The target, an FeS cluster biogenesis domain-containing protein from Paenibacillaceae, had the sequence: MKITLDATAKKLIDHKLASQAGLLRLVYDTENCGCGMSGVPVLNIVSEPGPYDIPMDNEAYPFWIDKMQAVFFEEELSLKGEEPTGTFRLDGLSQFYKSNIPLVDRR

The starting design, a 68-residue minibinder, had the sequence: NDPLIAFLANMPDEDITEEILQLMIQQFHALRRRLNRMPEGERKELERQFEQIHDKLWRFQKRKYLGQ

Structure prediction before any mutation:
């Protein structure tokens, strides 16, 4: 799996990392939905990968995804920063996923 | 109602082979692409089909990795 980041996304991520160690994690959040509703993409900063996490190929950060959730995403993703809100937009080659995605520090 | 979606959504987990799992993933992404192209007022039935396949995939993945 591959994720491409634009300059704005890198700027926002660097700001949130604040020169401290951390891993990026793409999460498909299904836990807020108790009736089998679809999940939403969320970005986390974590201290370590989860037990089923696999790396996402990119040139900027240690970026991970849970292999259980990887089926909900395309193989190639694009992450763009939304500077006014400090949020992100996620697209694939053929799909829009979501805008206004937060980056949540879970370290 | 799409007969393929209904078939996949109702298939017992023990009958899901790797080939069937790949077909379910393909249908999930096809449904999301169709939803992305539809006006909001016209997509209620398609959203139901999407949710059926989504829930099936997620339940199967949890069982596969977590034993649930």
């Amino acid at each position: 799996m591959k994720i491409t980041l634009d300059a704005t996304a890198k700027k926002l991520i660097d700001h949130k990392l604040a020169s401290q160690a951390g891993l990026l994690r793409l999460v498909y959040d299904t836990e807020n939905c108790g009736c089998g509703m679809s999940g939403v993409p969320v970005l986390n900063i974590v201290s370590e990968p989860g037990p089923y996490d696999i790396p996402m190929d990119n040139e900027a950060y240690p970026f991970w995804i849970d292999k259980m959730q990887a089926v909900f995403f395309e193989e190639e993703l694009s992450l763009k920063g939304e500077e006014p809100t400090g949020t992100f937009r996620l697209d694939g080659l053929s799909q829009f996923y979501k805008s206004n995605i937060p980056l949540v520090d879970r370290r | 109602n799409d007969p393929l979606i209904a078939f996949l959504a109702n298939m017992p987990d023990e009958d899901i082979t790797e080939e069937i799992l790949q077909l379910m993933i393909q249908q999930f992404h096809a449904l999301r692409r169709r939803l992305n192209r539809m006006p909001e007022g016209e997509r209620k039935e398609l959203e139901r089909q999407f949710e059926q396949i989504h829930d099936k995939l997620w339940r199967f993945q949890k069982r596969k990795y977590l034993g649930q």

The site consisted mostly of target loops, together with strand residue Y28 and helical residues V71 and F72. Binder helix 2 lay against target V71 to F73 and the S94 to Y97 loop. Binder helix 3 ran from target S38 past Y28 and F72 to M68 and Y52. All structures and binding effects described here were computed rather than measured, and could be mistaken.

The first design combined F28R and H54E. Binder F28 had rested on target F72, while H54 had hydrogen-bonded to target Y28 and touched S38 and F72. The predicted verdict was reduced binding relative to the start, which remained the running best. Both new side chains bonded to target Y28, but binder H29 and R32 lost their bonds to the backbone of V71 and F72. Replacing a ring with a charge beside F72 may have unsettled helix 2, although the swaps were not separated.

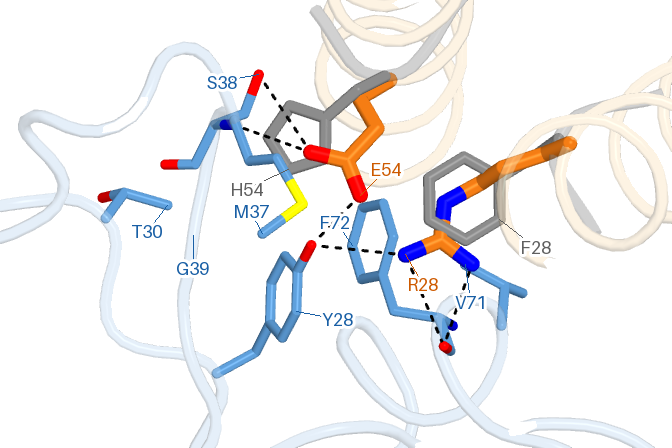
F28R and H54E near target Y28, S38 and F72, with old side chains in gray, new ones in orange and target residues in blue. These views use one predicted model apiece and draw its polar contacts as dashes; only those that persist from model to model count as bonds in the text.

D55Q changed a helix 3 residue that had no lasting contact with the target. Per the model, it probably impaired recognition, and it was dropped. The variant could not be placed reliably on the target, so contacts offered no explanation.

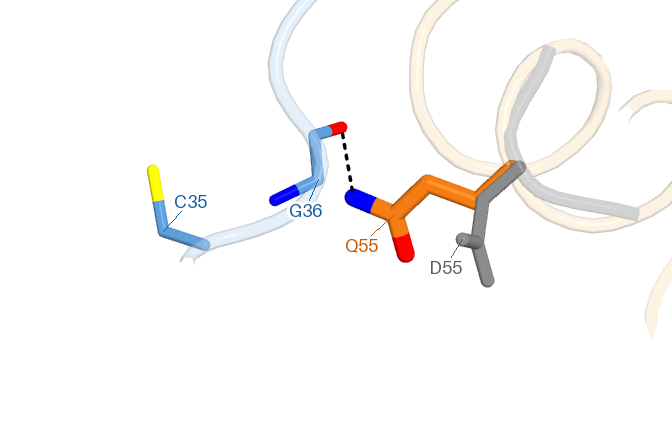
D55Q beside target C35 and G36.

F28W, R32L, Y65Q and L66K came together. On helix 2, F28 had touched target F72, and R32 had bonded to Q95 and the F72 backbone. On helix 3, Y65 and L66 had covered target Y52 and M68. This sequence was predicted to bind far more loosely than the start. No dependable binding geometry emerged. Losing polar and hydrophobic contacts at once may have been too much, but no single swap could be blamed.

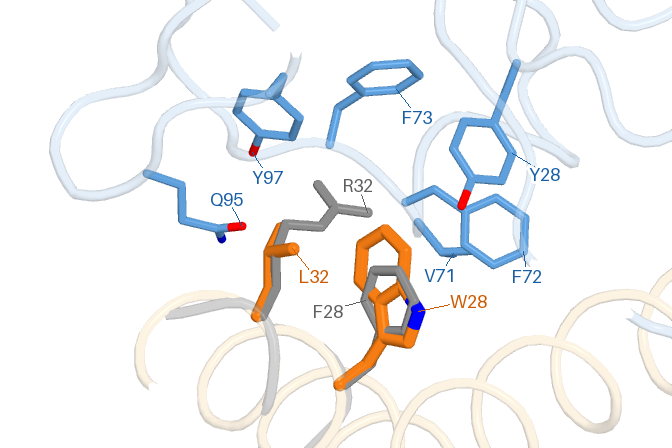
R32L and F28W, overlaid on the earlier design's pose, near target F72, Q95 and Y97.

The next design carried E51D, H54F, Y65L and L66P, all on helix 3. E51 had only grazed target G36 and M37, H54 had bonded to Y28, and Y65 and L66 had lain against Y52 and M68. Computed affinity stood about level with that of the running best, which was retained. Binder D51 hydrogen-bonded to target S38, and F54 pressed against Y28, T30, S38 and F72, while binder R32 picked up a bond to Y28. L65 no longer reached target K67, nor P66 target M68. Gains and losses may have cancelled.

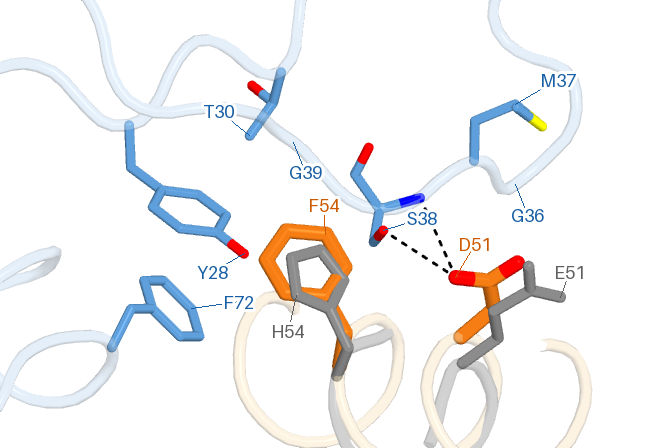
H54F and E51D among target Y28, T30, M37, S38 and F72.

R33K, H54Y, D55N and Y65Q formed another set. Binder R33 had leaned on target S94 and Q95, H54 on Y28, S38 and F72, and Y65 on Y52, K67 and M68; D55 had no regular partner. Judged against the running best, the variant's modelled hold was far looser. Its position on the target was uncertain, and the loss could not be traced to a particular swap or contact.

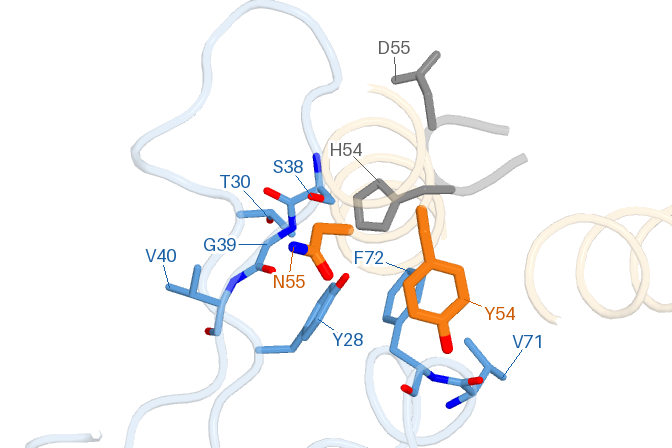
H54Y and D55N, overlaid on the earlier design's pose, near target Y28, S38 and F72.

E51N was examined alone, replacing the glutamate that had brushed target G36 and M37. Predicted binding was greatly enhanced, and this design became the running best. N51 hydrogen-bonded to the backbone of target G36 and S38 and to the S38 side chain, and lay against M37. Elsewhere, binder E47 met M37, D55 bonded to S38, and N36 settled against F96. A glycine-rich loop exposes backbone groups, and a short, neutral amide that both donates and accepts hydrogen bonds probably suited them better than a carboxylate.

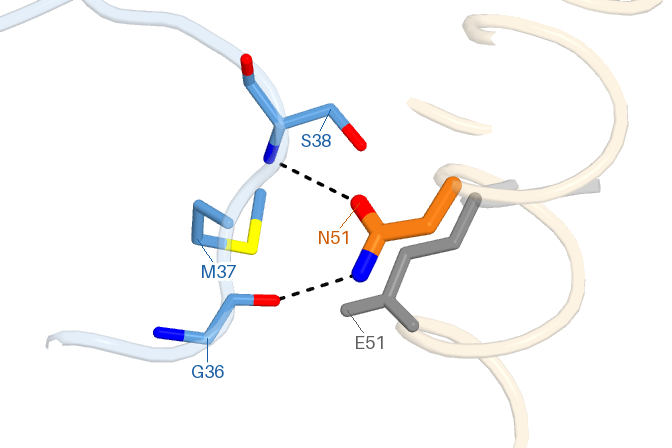
E51N beside target G36, M37 and S38.

With N51 in place, R32K altered the helix 2 arginine that bonded to target Q95 and the F72 backbone and lay along Y97. The computed verdict was sharply reduced binding. K32 still touched Q95 and Y97 but made none of those hydrogen bonds, although binder R33 gained one to target S94. Since lysine kept the positive charge, the position probably depended on the reach and hydrogen-bonding capacity of the guanidinium group. R32 was kept.

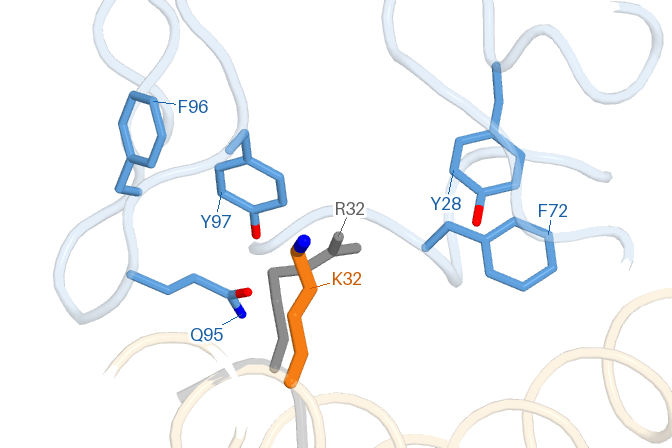
R32K among target F72, Q95, F96 and Y97.

F50K replaced a helix 3 ring that, in the running best, rested on target M37. Per the model, the swap probably impaired recognition severely, and it was set aside. K50 bonded to target S38, but neither it nor binder E47 touched M37, and binder R32 moved its backbone bond from target F72 to F96. In this background, uncovering the methionine may have cost more than the new bond returned.

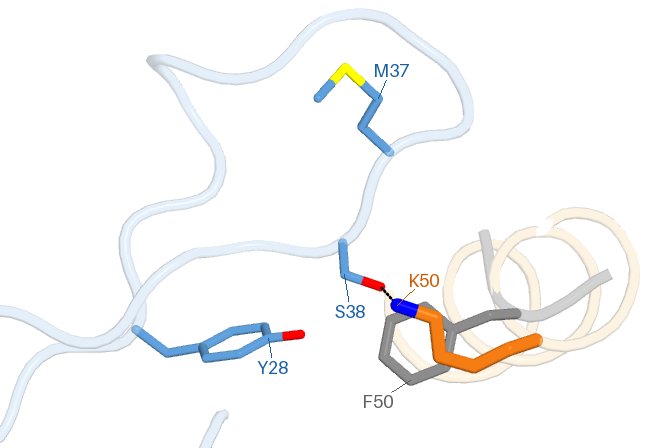
F50K near target Y28, M37 and S38.

N51Q was paired with Y65F. Binder N51 had bonded to target G36 and S38, and Y65 had sat against Y52, K67 and M68. The sequence containing both was predicted to bind more loosely than the running best. F65 preserved the tyrosine's contacts, including the bond from its backbone to Y52. Q51 kept a bond to the S38 backbone but lost those to G36 and the S38 side chain. The longer amide therefore seemed the likelier cause, though neither swap was tested alone.

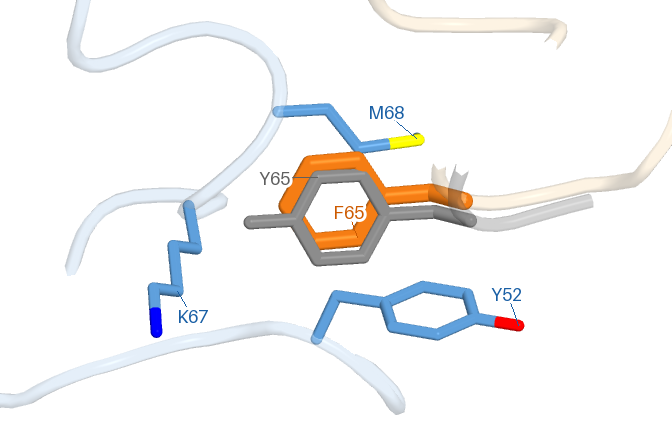
Y65F beside target Y52, K67 and M68.

R32V put a small, branched side chain where arginine had engaged target F72, Q95 and Y97. Expected affinity stood far below that of the running best. V32 touched only Q95, and binder R33 slipped away from target S94. Together with R32K, this suggested that neither charge nor nonpolar contact could substitute for arginine's hydrogen bonds.

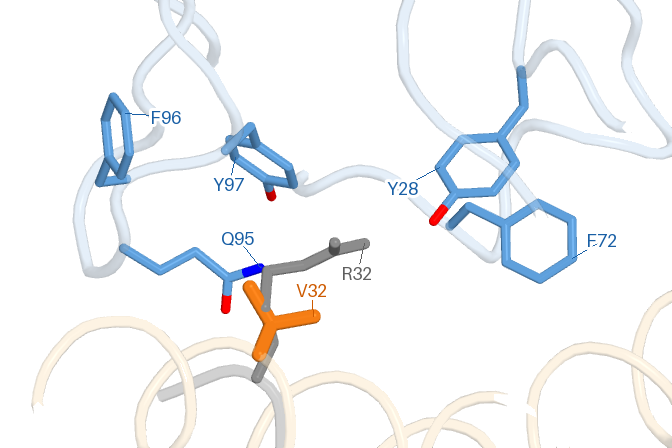
R32V among target F72, Q95, F96 and Y97.

N36G removed a helix 2 side chain that had touched target F96 and bonded to its backbone. Judged against the running best, the variant's predicted hold was looser. Binder G36 made no persistent contact, though neighboring L35 now met target M37. The lost link to F96 was the probable reason, and glycine may also have made the helix less stable.

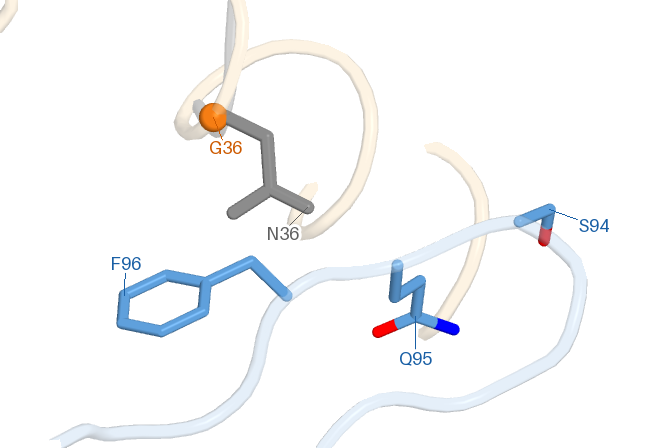
N36G beside target S94, Q95 and F96.

N36G was then examined with W58Y, Y65R and L66D. Binder N36 had held target F96, W58 had spanned T30, M68, Q69 and F72, and Y65 and L66 had covered Y52 and M68. Modelled binding was greatly diminished. The smaller Y58 reached only T30 and F72, and binder G36 and D66 had no stable partners. R65 stayed on Y52 and M68 and formed a salt bridge with the target's own D66. The drop exceeded that of N36G alone, plausibly because hydrophobic cover around M68 had thinned.

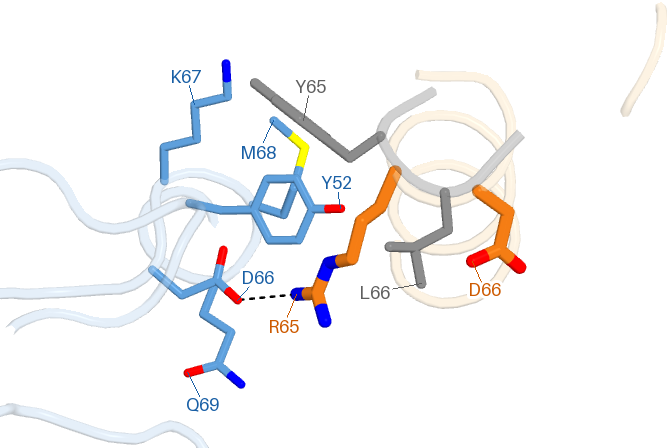
Binder swaps Y65R and L66D near target Y52, D66, K67 and M68.

N36Q and L57M changed the binder residues touching target F96 and F72, respectively. The predicted verdict was improved binding, and both swaps joined N51 in the running best. Q36 kept the asparagine's contacts with F96, while M57 reached V71 as well as F72. Meanwhile, binder E47 and F50 lost contact with target M37. Broader coverage of the hydrophobic patch by the flexible methionine may have helped, but the credit could not be divided.

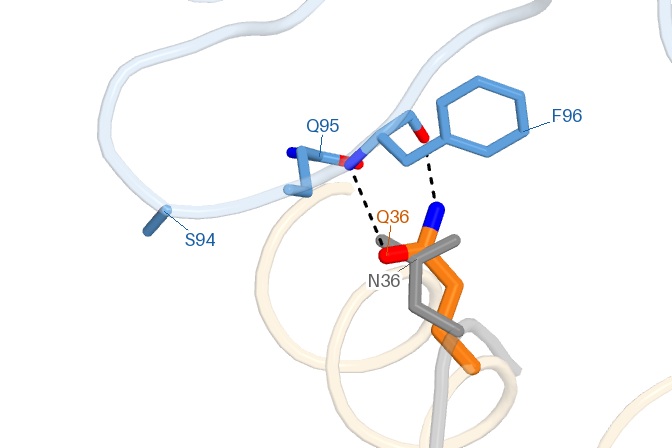
N36Q beside target S94, Q95 and F96.

A6E, K44A, F50K and H54E were added to that background. Binder A6, on helix 1, and K44, on helix 3, had no sustained target contact. F50 now only skimmed target S38, and H54 bonded to Y28 and the G39 backbone. Per the model, the set probably enhanced recognition, and all four swaps were carried forward. K50 bonded to S38, E54 retained the histidine's contacts, and E6 and A44 stayed out of contact. Binder W58 gained a bond to target T30, and R32 exchanged the F72 backbone for that of F96.

Both F50K and H54E had appeared in designs predicted to bind less well. Here F50 had no M37 contact left to lose, and K50 and E54, about a helical turn apart, may have balanced each other's charge. Neither explanation was isolated by a variant.

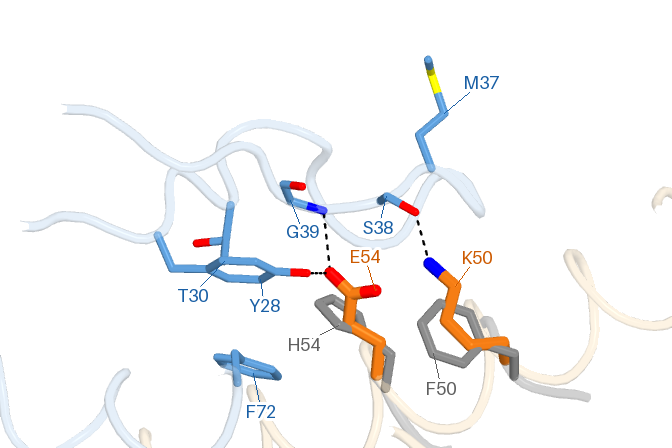
H54E and F50K among target Y28, M37, S38, G39 and F72.

I25M lengthened a helix 2 side chain that rested on target V71. Predicted affinity stood about level with that of the running best, so I25 stayed. M25 touched the same valine, and binder D55 gained a bond to the backbone of target G36. Either hydrophobic side chain apparently sufficed.

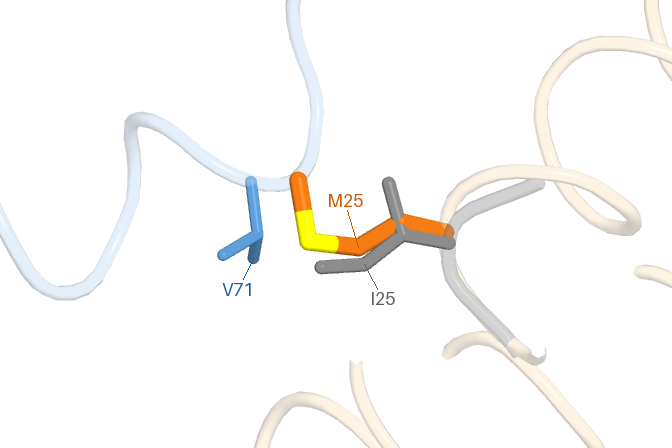
I25M beside target V71.

F28Y added a hydroxyl to the binder ring lying on target F72. This sequence was predicted to bind with essentially unchanged tightness and was not adopted. The new tyrosine stayed on F72 and hydrogen-bonded to the target's Y28. At target S38, binder E54 gained a bond and N51 lost one. The retained ring probably mattered more than the added hydroxyl.

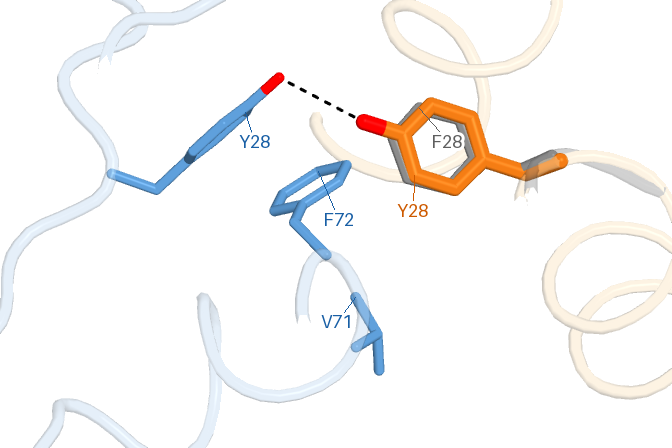
Binder swap F28Y near target Y28, V71 and F72.

The best design overall carried A6E, N36Q, K44A, F50K, E51N, H54E and L57M. It ranked far above the start in predicted binding, and its interface was modelled with confidence. Its sequence was: NDPLIEFLANMPDEDITEEILQLMIQQFHALRRRLQRMPEGERAELERQKNQIEDKMWRFQKRKYLGQ

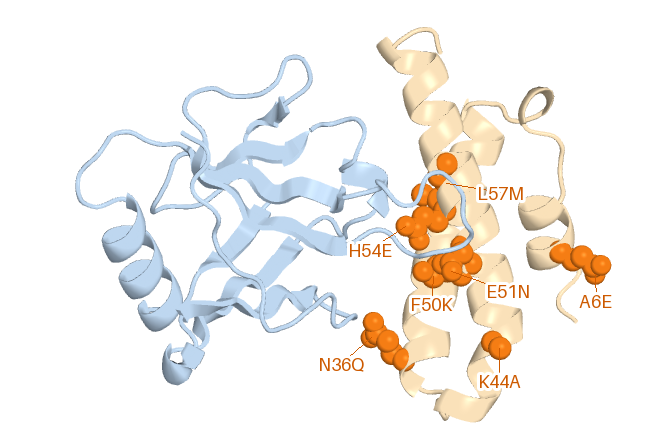
The whole final complex, with the target in pale blue, the binder in pale orange and side chains that differ from the start as orange spheres.

Overall, the predictions favored a hydrophobic center flanked by hydrogen bonds to the target's loops. Target V71 and F72 were suited by isoleucine or methionine at binder position 25, phenylalanine or tyrosine at 28, and methionine at 57. Binder W58, Y65 and L66 supplied bulky cover around target M68 and Y52, while H29 and Q61, which were never varied, bonded to the target backbone. The clearest preferences were arginine at 32, facing target Q95 and Y97, and asparagine at 51, facing the G36 to S38 loop. An amide at binder position 36 was also favored, reaching the F96 backbone.

The predictions argued against lysine or valine at 32, glycine at 36, glutamate at 51 and glutamine at 55. Less certainly, because other swaps accompanied them, they disfavored arginine at 28, a longer amide at 51 and loss of hydrophobic bulk around target M68. Lysine at 50 and glutamate at 54 were favored only together and alongside other swaps, so their value appeared to depend on the surrounding sequence.